Student: How does a nanobody grip a site where greasy leucine and phenylalanine side chains lie among charged groups and exposed backbone? The target is a nitrogen-fixing NifU domain protein from Geobacteraceae.

Target sequence: MAELFSTKIWDHARNPRNRGFLKDADVLVQAGDPDKGDALLYLLKIEAEQVLDARFLARGSATAVAASSVATELAIGKSLDEVLAIRHGAIAAALGGLPEDKMHCCQMAVSALHAAVQQYRGTAEEADTRLATGLGARG

Starting nanobody: EVQLVESGGGVVQPGGSLRLSCVASRITVSTLSIAWYRQTPGNQRDWLATILVVFSDVYADSVKGRFTVSRDNAKNTVYLQMNSLRPEDTALYYCRDMQNGYWGQGTLVTVSS

Structure prediction before any mutation:
């Protein structure tokens, strides 16, 4: 039987870009459902509002690995606002299209990238708020 | 308030062992990635190991094979088991919640030569 997946999916699944741990990551986001077999970990290094490096770890399907490989490639070198503008269709297009029942992998990858940016920005805002309120005359 | 508290540091001879604990309050360690770092005076904190939730634990090359991370969810605690200790392992050891950015206050390990 012919493969359902493009050669780009197989390339990214067998030769994933940026797979690995990023020890100096500024933010770490978990994605996927370990009870369903797909689990992803995205790690981003962020400096001056830009993604300097992005890595992922994966346990799951070929399409989950391939989507994460592309997601990290799209994110590196981008500003945080540009990362927030990435949509799952961009990942699917880079992979040469996916079957509709596998599009969830691209959606999960984008959601993880967006969550990482939001977590990074929220942590910075929380630190500023704690400094402003933690030194105040509370209690 | 969320806290991470390290303990178990002390003085040990070269070749000895110590087990450090990182006890969390108001946050559940079973769903967290927790990393261990160490720092010597005048230097940046060095990453040592990270215990992950659904992935294999990760170690720095300098400690691989000597240090092991583990967790005890009933005690809400992460451990760093340190074996075959060397004088260069002398440092202040910290744990860090990698998802929320919290740091512990540190526990001192001294390996006398």
């Amino acid at each position: 039987m012919a493969e359902l997946f493009s050669t780009k999916i197989w390339d990214h699944a067998r030769n994933p870009r940026n797979r690995g741990f990023l020890k100096d990551a500024d933010v770490l986001v978990q994605a996927g459902d370990p009870d369903k077999g797909d689990a992803l970990l995205y790690l981003l290094k962020i400096e001056a509002e830009q993604v300097l490096d992005a890595r992922f770890l994966a346990r799951g399907s070929a399409t989950a690995v391939a989507a994460s490989s592309v997601a990290t490639e799209l994110a590196i070198g981008k500003s945080l606002d540009e990362v927030l503008a990435i949509r799952h269709g961009a990942i699917a297009a880079a992979l040469g299209g996916l079957p509709e029942d596998k599009m969830h992998c691209c959606q999960m990858a984008v959601s993880a990238l967006h969550a990482a940016v939001q977590q990074y920005r929220g942590t910075a805002e929380e630190a500023d708020t704690r400094l402003a309120t933690g030194l105040g005359a509370r209690g | 308030e969320v806290q991470l508290v390290e303990s178990g540091g002390g003085v040990v001879q070269p070749g000895g062992s110590l087990r450090l604990s990182c006890v969390a309050s108001r946050i559940t360690v079973s769903t967290l990635s927790i990393a261990w770092y160490r720092q010597t005076p005048g230097n940046q904190r060095d990453w040592l190991a990270t215990i992950l939730v659904v992935f294999s634990d990760v170690y720095a090359d300098s400690v691989k094979g000597r240090f092991t991370v583990s967790r005890d969810n009933a005690k809400n605690t992460v451990y760093l088991q340190m074996n075959s200790l060397r004088p260069e392992d002398t440092a202040l050891y910290y744990c860090r919640d990698m998802q929320n950015g919290y740091w512990g206050q540190g526990t001192l390990v001294t390996v006398s030569s």

Tutor: It must cover the nonpolar patches without stranding polar groups. All structures and binding effects here come from prediction rather than measurement. Numbering runs sequentially along each chain. Each candidate is compared with the reference, the best design so far.

Student: What does the replacement F55L in the binder's CDR2 do?

Tutor: It is expected to help, and becomes the reference. Leucine keeps phenylalanine's contacts with target L41, L57, A58 and R59, trading L40 for A39. The smaller side chain may let the binder settle differently: the pose shifts, binder L52 reaches target L57, and binder Y37 and R96 hydrogen-bond to the target backbone at K23 and A25, respectively.

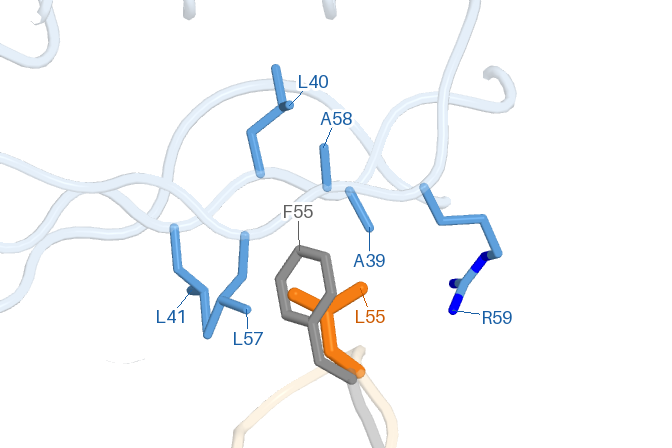
F55L beside target L41, L57 and R59, with the old side chain gray, the new orange and target residues blue. These views use one predicted model apiece and draw its polar contacts as dashes; the text goes by what most predictions agree on, which may be fewer bonds.

Student: And V58H, also in CDR2?

Tutor: Expect it to hurt badly. Valine rests against target F21, whereas the larger, more polar histidine leaves the binder without a reliable pose, so no new contacts explain the loss.

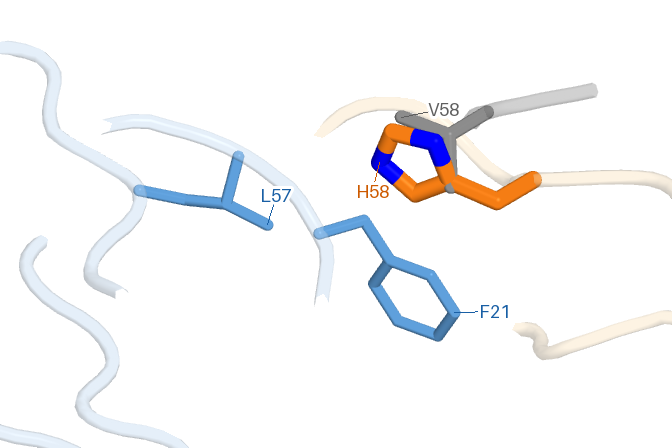
V58H with target F21 and L57.

Student: What about S33D+V53W+M98F, one in each CDR?

Tutor: Together they are expected to hurt considerably. D33 hydrogen-bonds to target Q30, and W53 covers Q30 and P34, where the old residues made little contact. But F98 lacks methionine's backbone pairing with target L28, and binder L52 leaves target L57. Those losses may outweigh the gains.

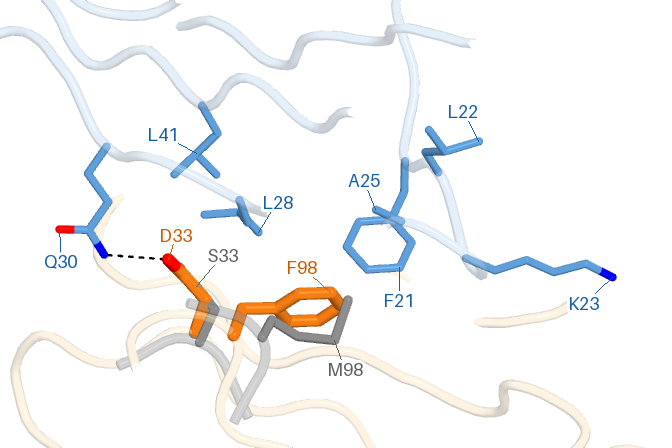
M98F and S33D near target F21, L28 and Q30.

Student: How does V54W fare in CDR2?

Tutor: It is expected to hurt greatly. Tryptophan keeps valine's contacts with target P34 and A39 and adds others, including L40 and L41. However, the backbone hydrogen bond to target R59 goes, the pose shifts, and binder L52 loses target L57. Touching more need not mean fitting better.

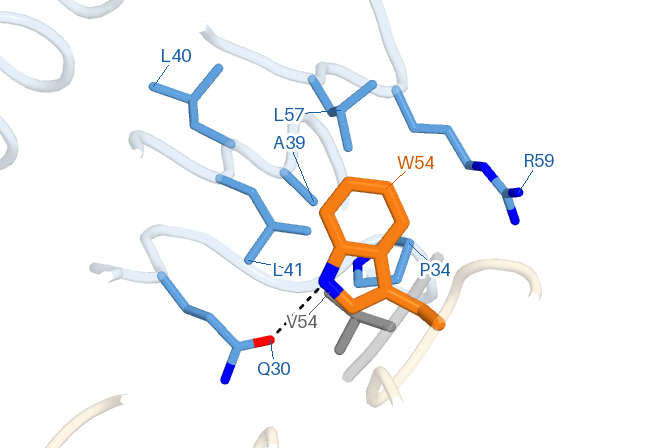
V54W among target Q30, P34, A39 and L41.

Student: Suppose CDR2 takes L52A+V54L+V58I?

Tutor: That should hurt severely, and no dependable complex emerges. Alanine probably cannot span target F21, L41 and L57 as leucine does, though the two enlarged valines could also contribute.

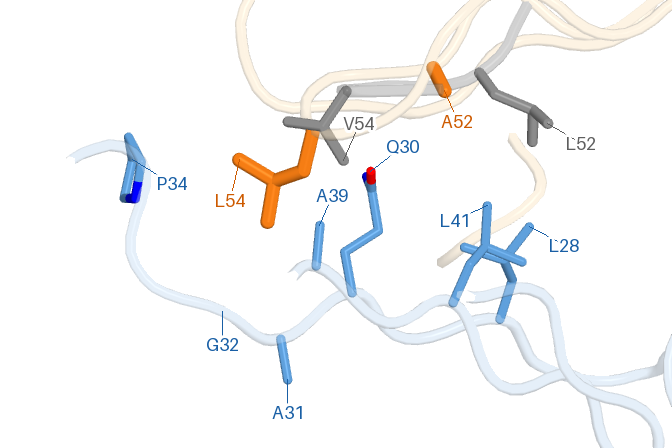
V54L and L52A near target Q30, P34 and L41.

Student: Next, T50I+L55I+N100A?

Tutor: The set is expected to hurt a lot, leaving the pose uncertain. In the reference, T50 meets target F21, while N100 in CDR3 only grazes T123. Isoleucine branches nearer the backbone than leucine, which might disturb position 55, but nothing isolates that effect.

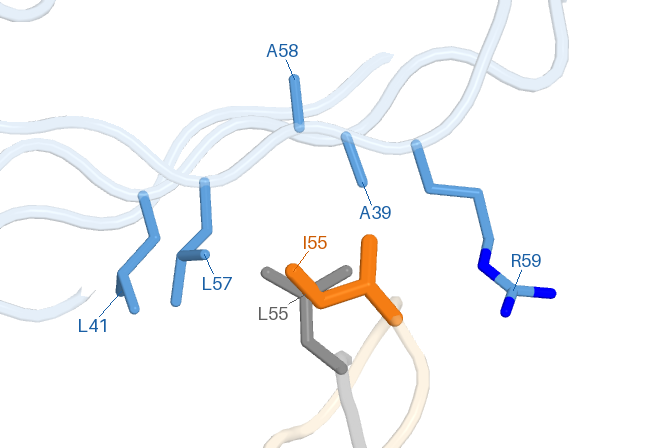
L55I beside target A39, L41 and L57.

Student: And V53I alone?

Tutor: Predicted binding is essentially unchanged, so the reference stays. Valine skims target Q30 and L41, and isoleucine's extra carbon brings fuller contact without evident benefit.

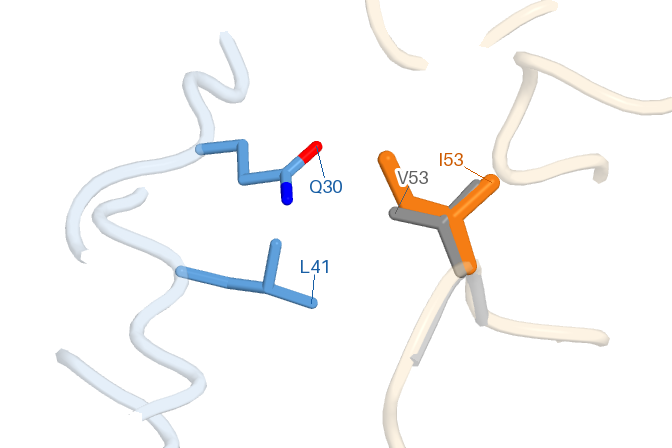
V53I with target Q30 and L41.

Student: What about V53I+N100Y+Y102S?

Tutor: This is expected to help, and all three carry into the new reference. I53 again meets target Q30 and L41. In CDR3, Y100 lies against Q119 on a target helix, while S102 gives up tyrosine's hydrogen bond to E126. Since V53I alone is neutral, the gain presumably involves the CDR3 replacements, perhaps through the broad ring at 100.

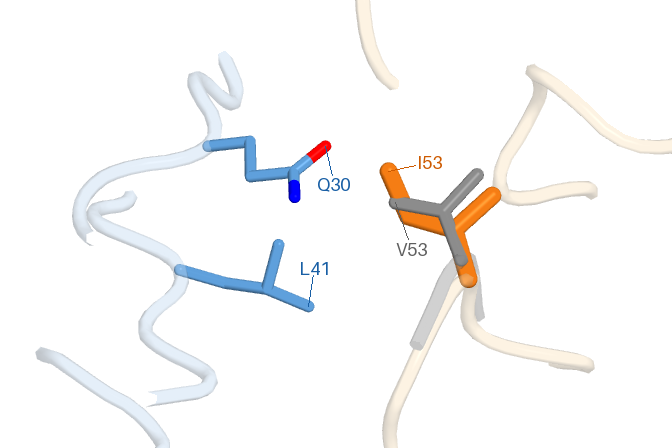
V53I against target Q30 and L41.

Student: How about T31S+L55F+G101R?

Tutor: They are expected to hurt substantially. Position 31 in CDR1 stays clear of the target. Unlike glycine, R101 engages it, hydrogen-bonding to T123 and the D26 backbone, and F55 adds target L40. Yet the pose shifts, separating binder L52 from target L57, I53 from L41, and Y37 from K23.

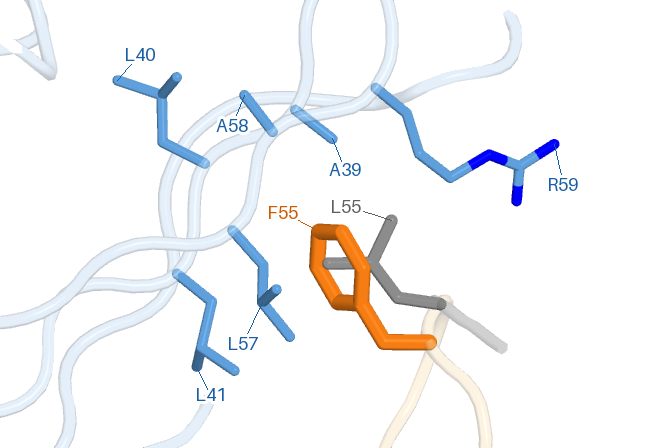
L55F near target L40, L41 and L57.

Student: And L52I+V54L+M98Y?

Tutor: Expect these to hurt heavily, with no trustworthy pose. Binder L52 and M98 both touch target F21 in the reference, and V54 sits by P34 and A39. Reshaping all three may spoil that fit.

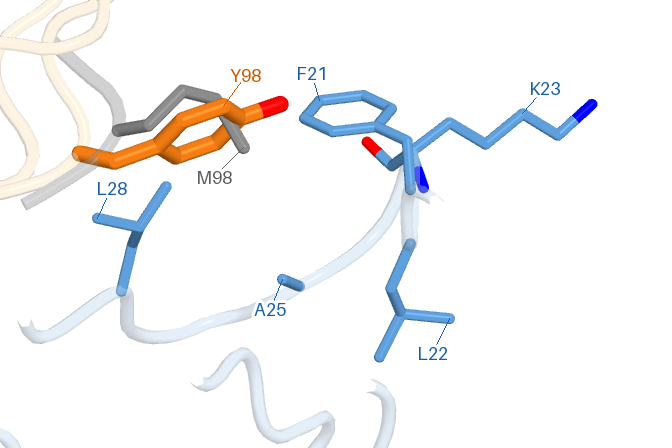
M98Y laid onto the reference pose, near target F21, A25 and L28.

Student: What follows from T50G+L52F+V58L?

Tutor: They are expected to hurt sharply, and the binder's placement becomes unclear. All three original residues contact target F21. Removing one side chain and enlarging two plausibly disrupts their shared grip on its ring.

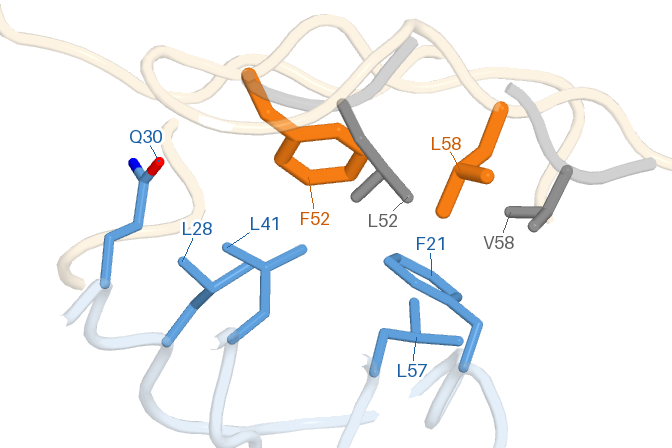
L52F and V58L near target F21, L41 and L57.

Student: What does L55F do by itself?

Tutor: It is expected to hurt markedly. The ring adds target L40 to leucine's contacts, but its neighbors let go: binder L52 loses target L57, I53 loses L41, and V54 loses A39. Within this version of CDR2, the bulk seems to displace them.

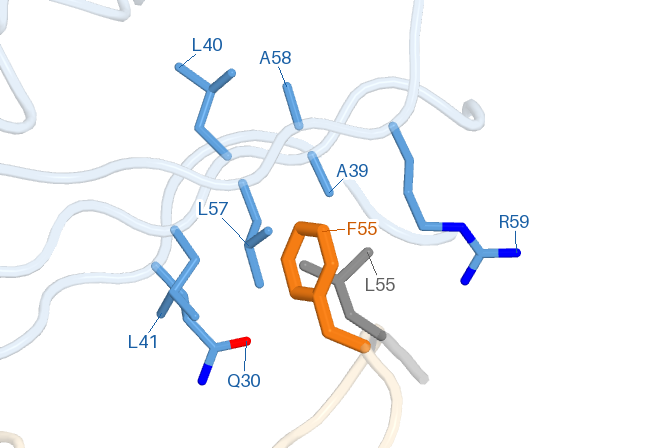
L55F among target A39, L40, L41 and L57.

Student: Then L52M+L55N+V58L?

Tutor: That combination should hurt greatly, and yields no convincing pose. Asparagine puts a polar amide where leucine covers target L41 and L57, a plausible cost, although the replacements around target F21 may share the blame.

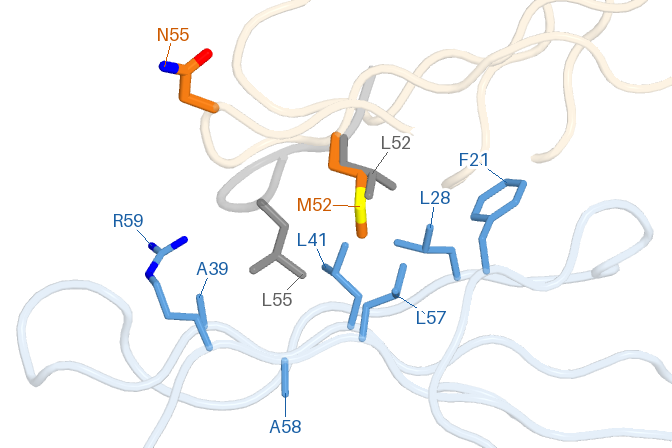
L52M and L55N laid onto the reference pose, near target F21, L41 and L57.

Student: How does S33N+T50F+I53V compare?

Tutor: It is expected to hurt badly, leaving the complex poorly defined. Valine at 53 is tolerated earlier, so suspicion falls on the enlargements: N33 beside target L28, and F50 beside target F21.

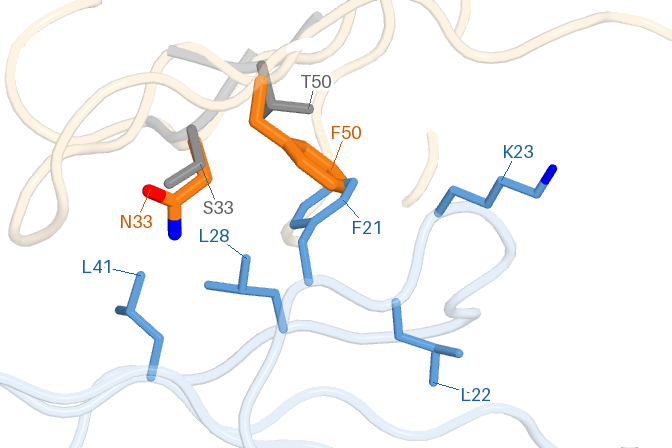
T50F and S33N laid onto the reference pose, near target F21 and L28.

Student: And L52W+L55D+V58I?

Tutor: Again, expect it to hurt severely, with no settled pose. Both original leucines cover target L41 and L57. Tryptophan could crowd that patch, and burying aspartate's charge there would be costly.

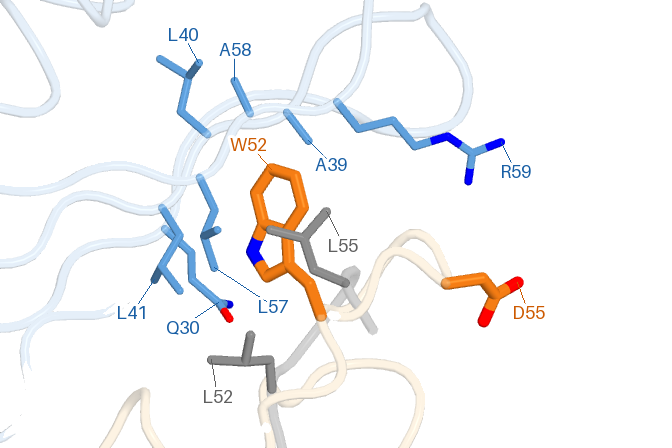
L52W and L55D near target L41, L57 and R59.

Student: What about I53V+R96G+Y100D?

Tutor: These are expected to hurt considerably, and the pose is unreliable. In CDR3, glycine removes the arginine that hydrogen-bonds to the target's A25 backbone, while aspartate replaces the ring against target Q119. Either loss could matter.

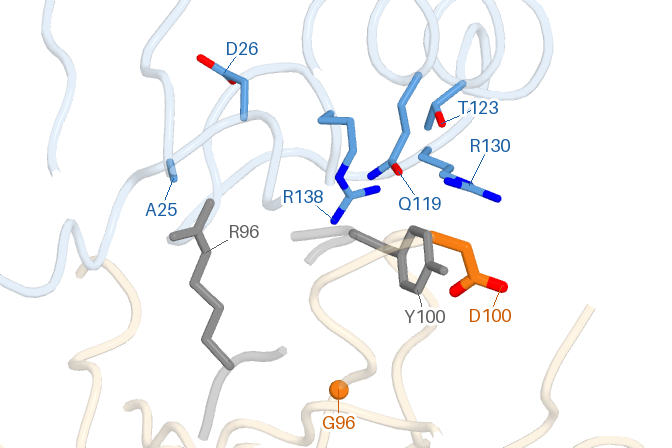
Y100D and R96G near target A25, D26 and Q119.

Student: What happens with V54W+L55F+V58H?

Tutor: Together they are expected to help, and form the new reference, although each alone hurts an earlier design. W54 adds target L40 to valine's contacts and makes a backbone hydrogen bond to R59. F55 keeps leucine's partners, and H58 meets target F21. Binder L52 loses target L57, but framework Y37 switches from K23 to D24, W47 also reaches D24, and R96 bonds to the D26 backbone. The three may fit cooperatively, though the contacts do not establish why.

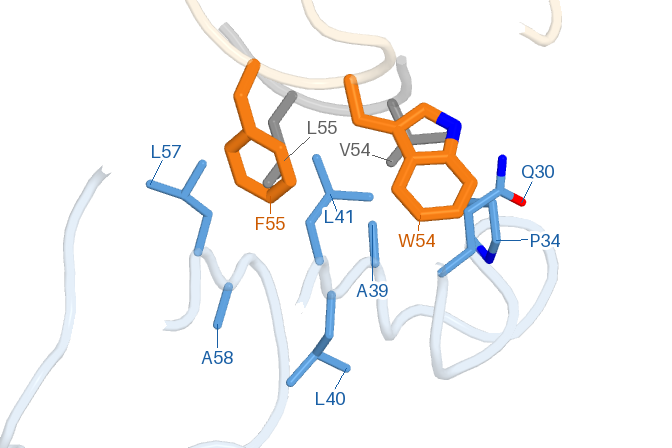
V54W and L55F among target P34, A39, L40, L41 and L57.

Student: And T31S+I34L+G101R?

Tutor: They are expected to make little difference, so the reference stands. S31 preserves threonine's backbone hydrogen bond to target Q30, and position 34 still makes no steady contact. R101 reaches target D26, V27, Y120 and T123, far more than glycine does, yet the candidate gains nothing clear.

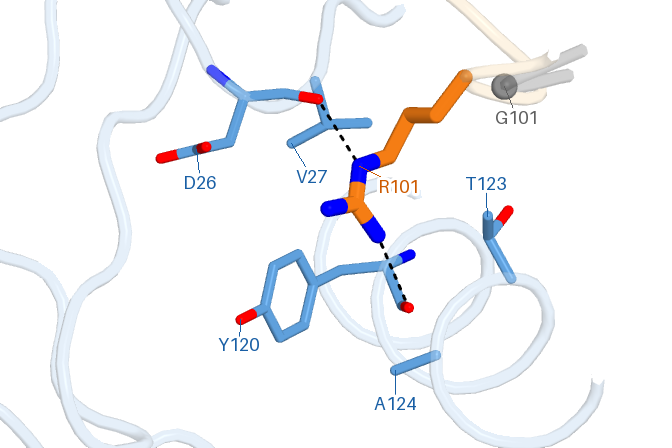
G101R near target D26, V27, Y120 and T123.

Student: Which design comes out best overall?

Tutor: The one carrying V53I+V54W+V58H+N100Y+Y102S, with position 55 back to phenylalanine. It is predicted to bind far better than the start, with a confidently modelled interface.

Final nanobody: EVQLVESGGGVVQPGGSLRLSCVASRITVSTLSIAWYRQTPGNQRDWLATILIWFSDHYADSVKGRFTVSRDNAKNTVYLQMNSLRPEDTALYYCRDMQYGSWGQGTLVTVSS

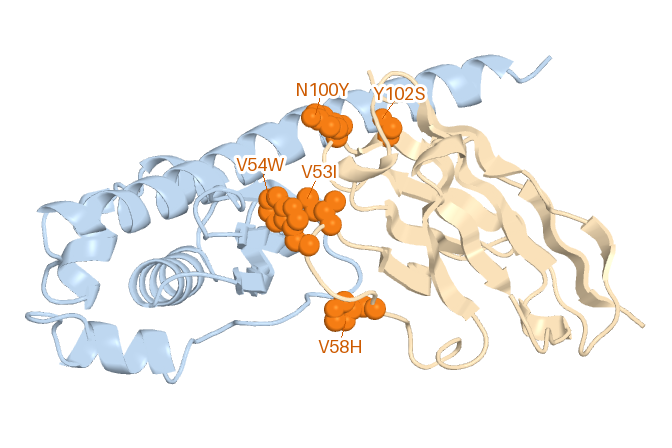
The whole final complex, with the target pale blue, the binder pale orange and side chains differing from the start as orange spheres.

Student: So what does this target want from a binder?

Tutor: The predictions favor a largely nonpolar CDR2 over the target's strands and adjoining loops. Binder W47, T50, L52 and H58 surround target F21, while L52, I53, W54 and F55 cover L41. Aromatic rings at 54 and 55 are favored together with H58; otherwise, valine and leucine do better there.

Polar anchors border that core, with binder Y37 bonding to target D24 and R96 to the D26 backbone. Binder M98 pairs backbones with target L28. Y100 with S102 is favored too, although neither holds a steady contact in the final model.

The predictions argue against lone bulky replacements at 54, 55 or 58. They also suggest keeping T50, L52 and M98 and avoiding polar side chains at 55, though that evidence comes only from combined replacements. Above all, avoid adding contacts at the expense of the neighbors' fit.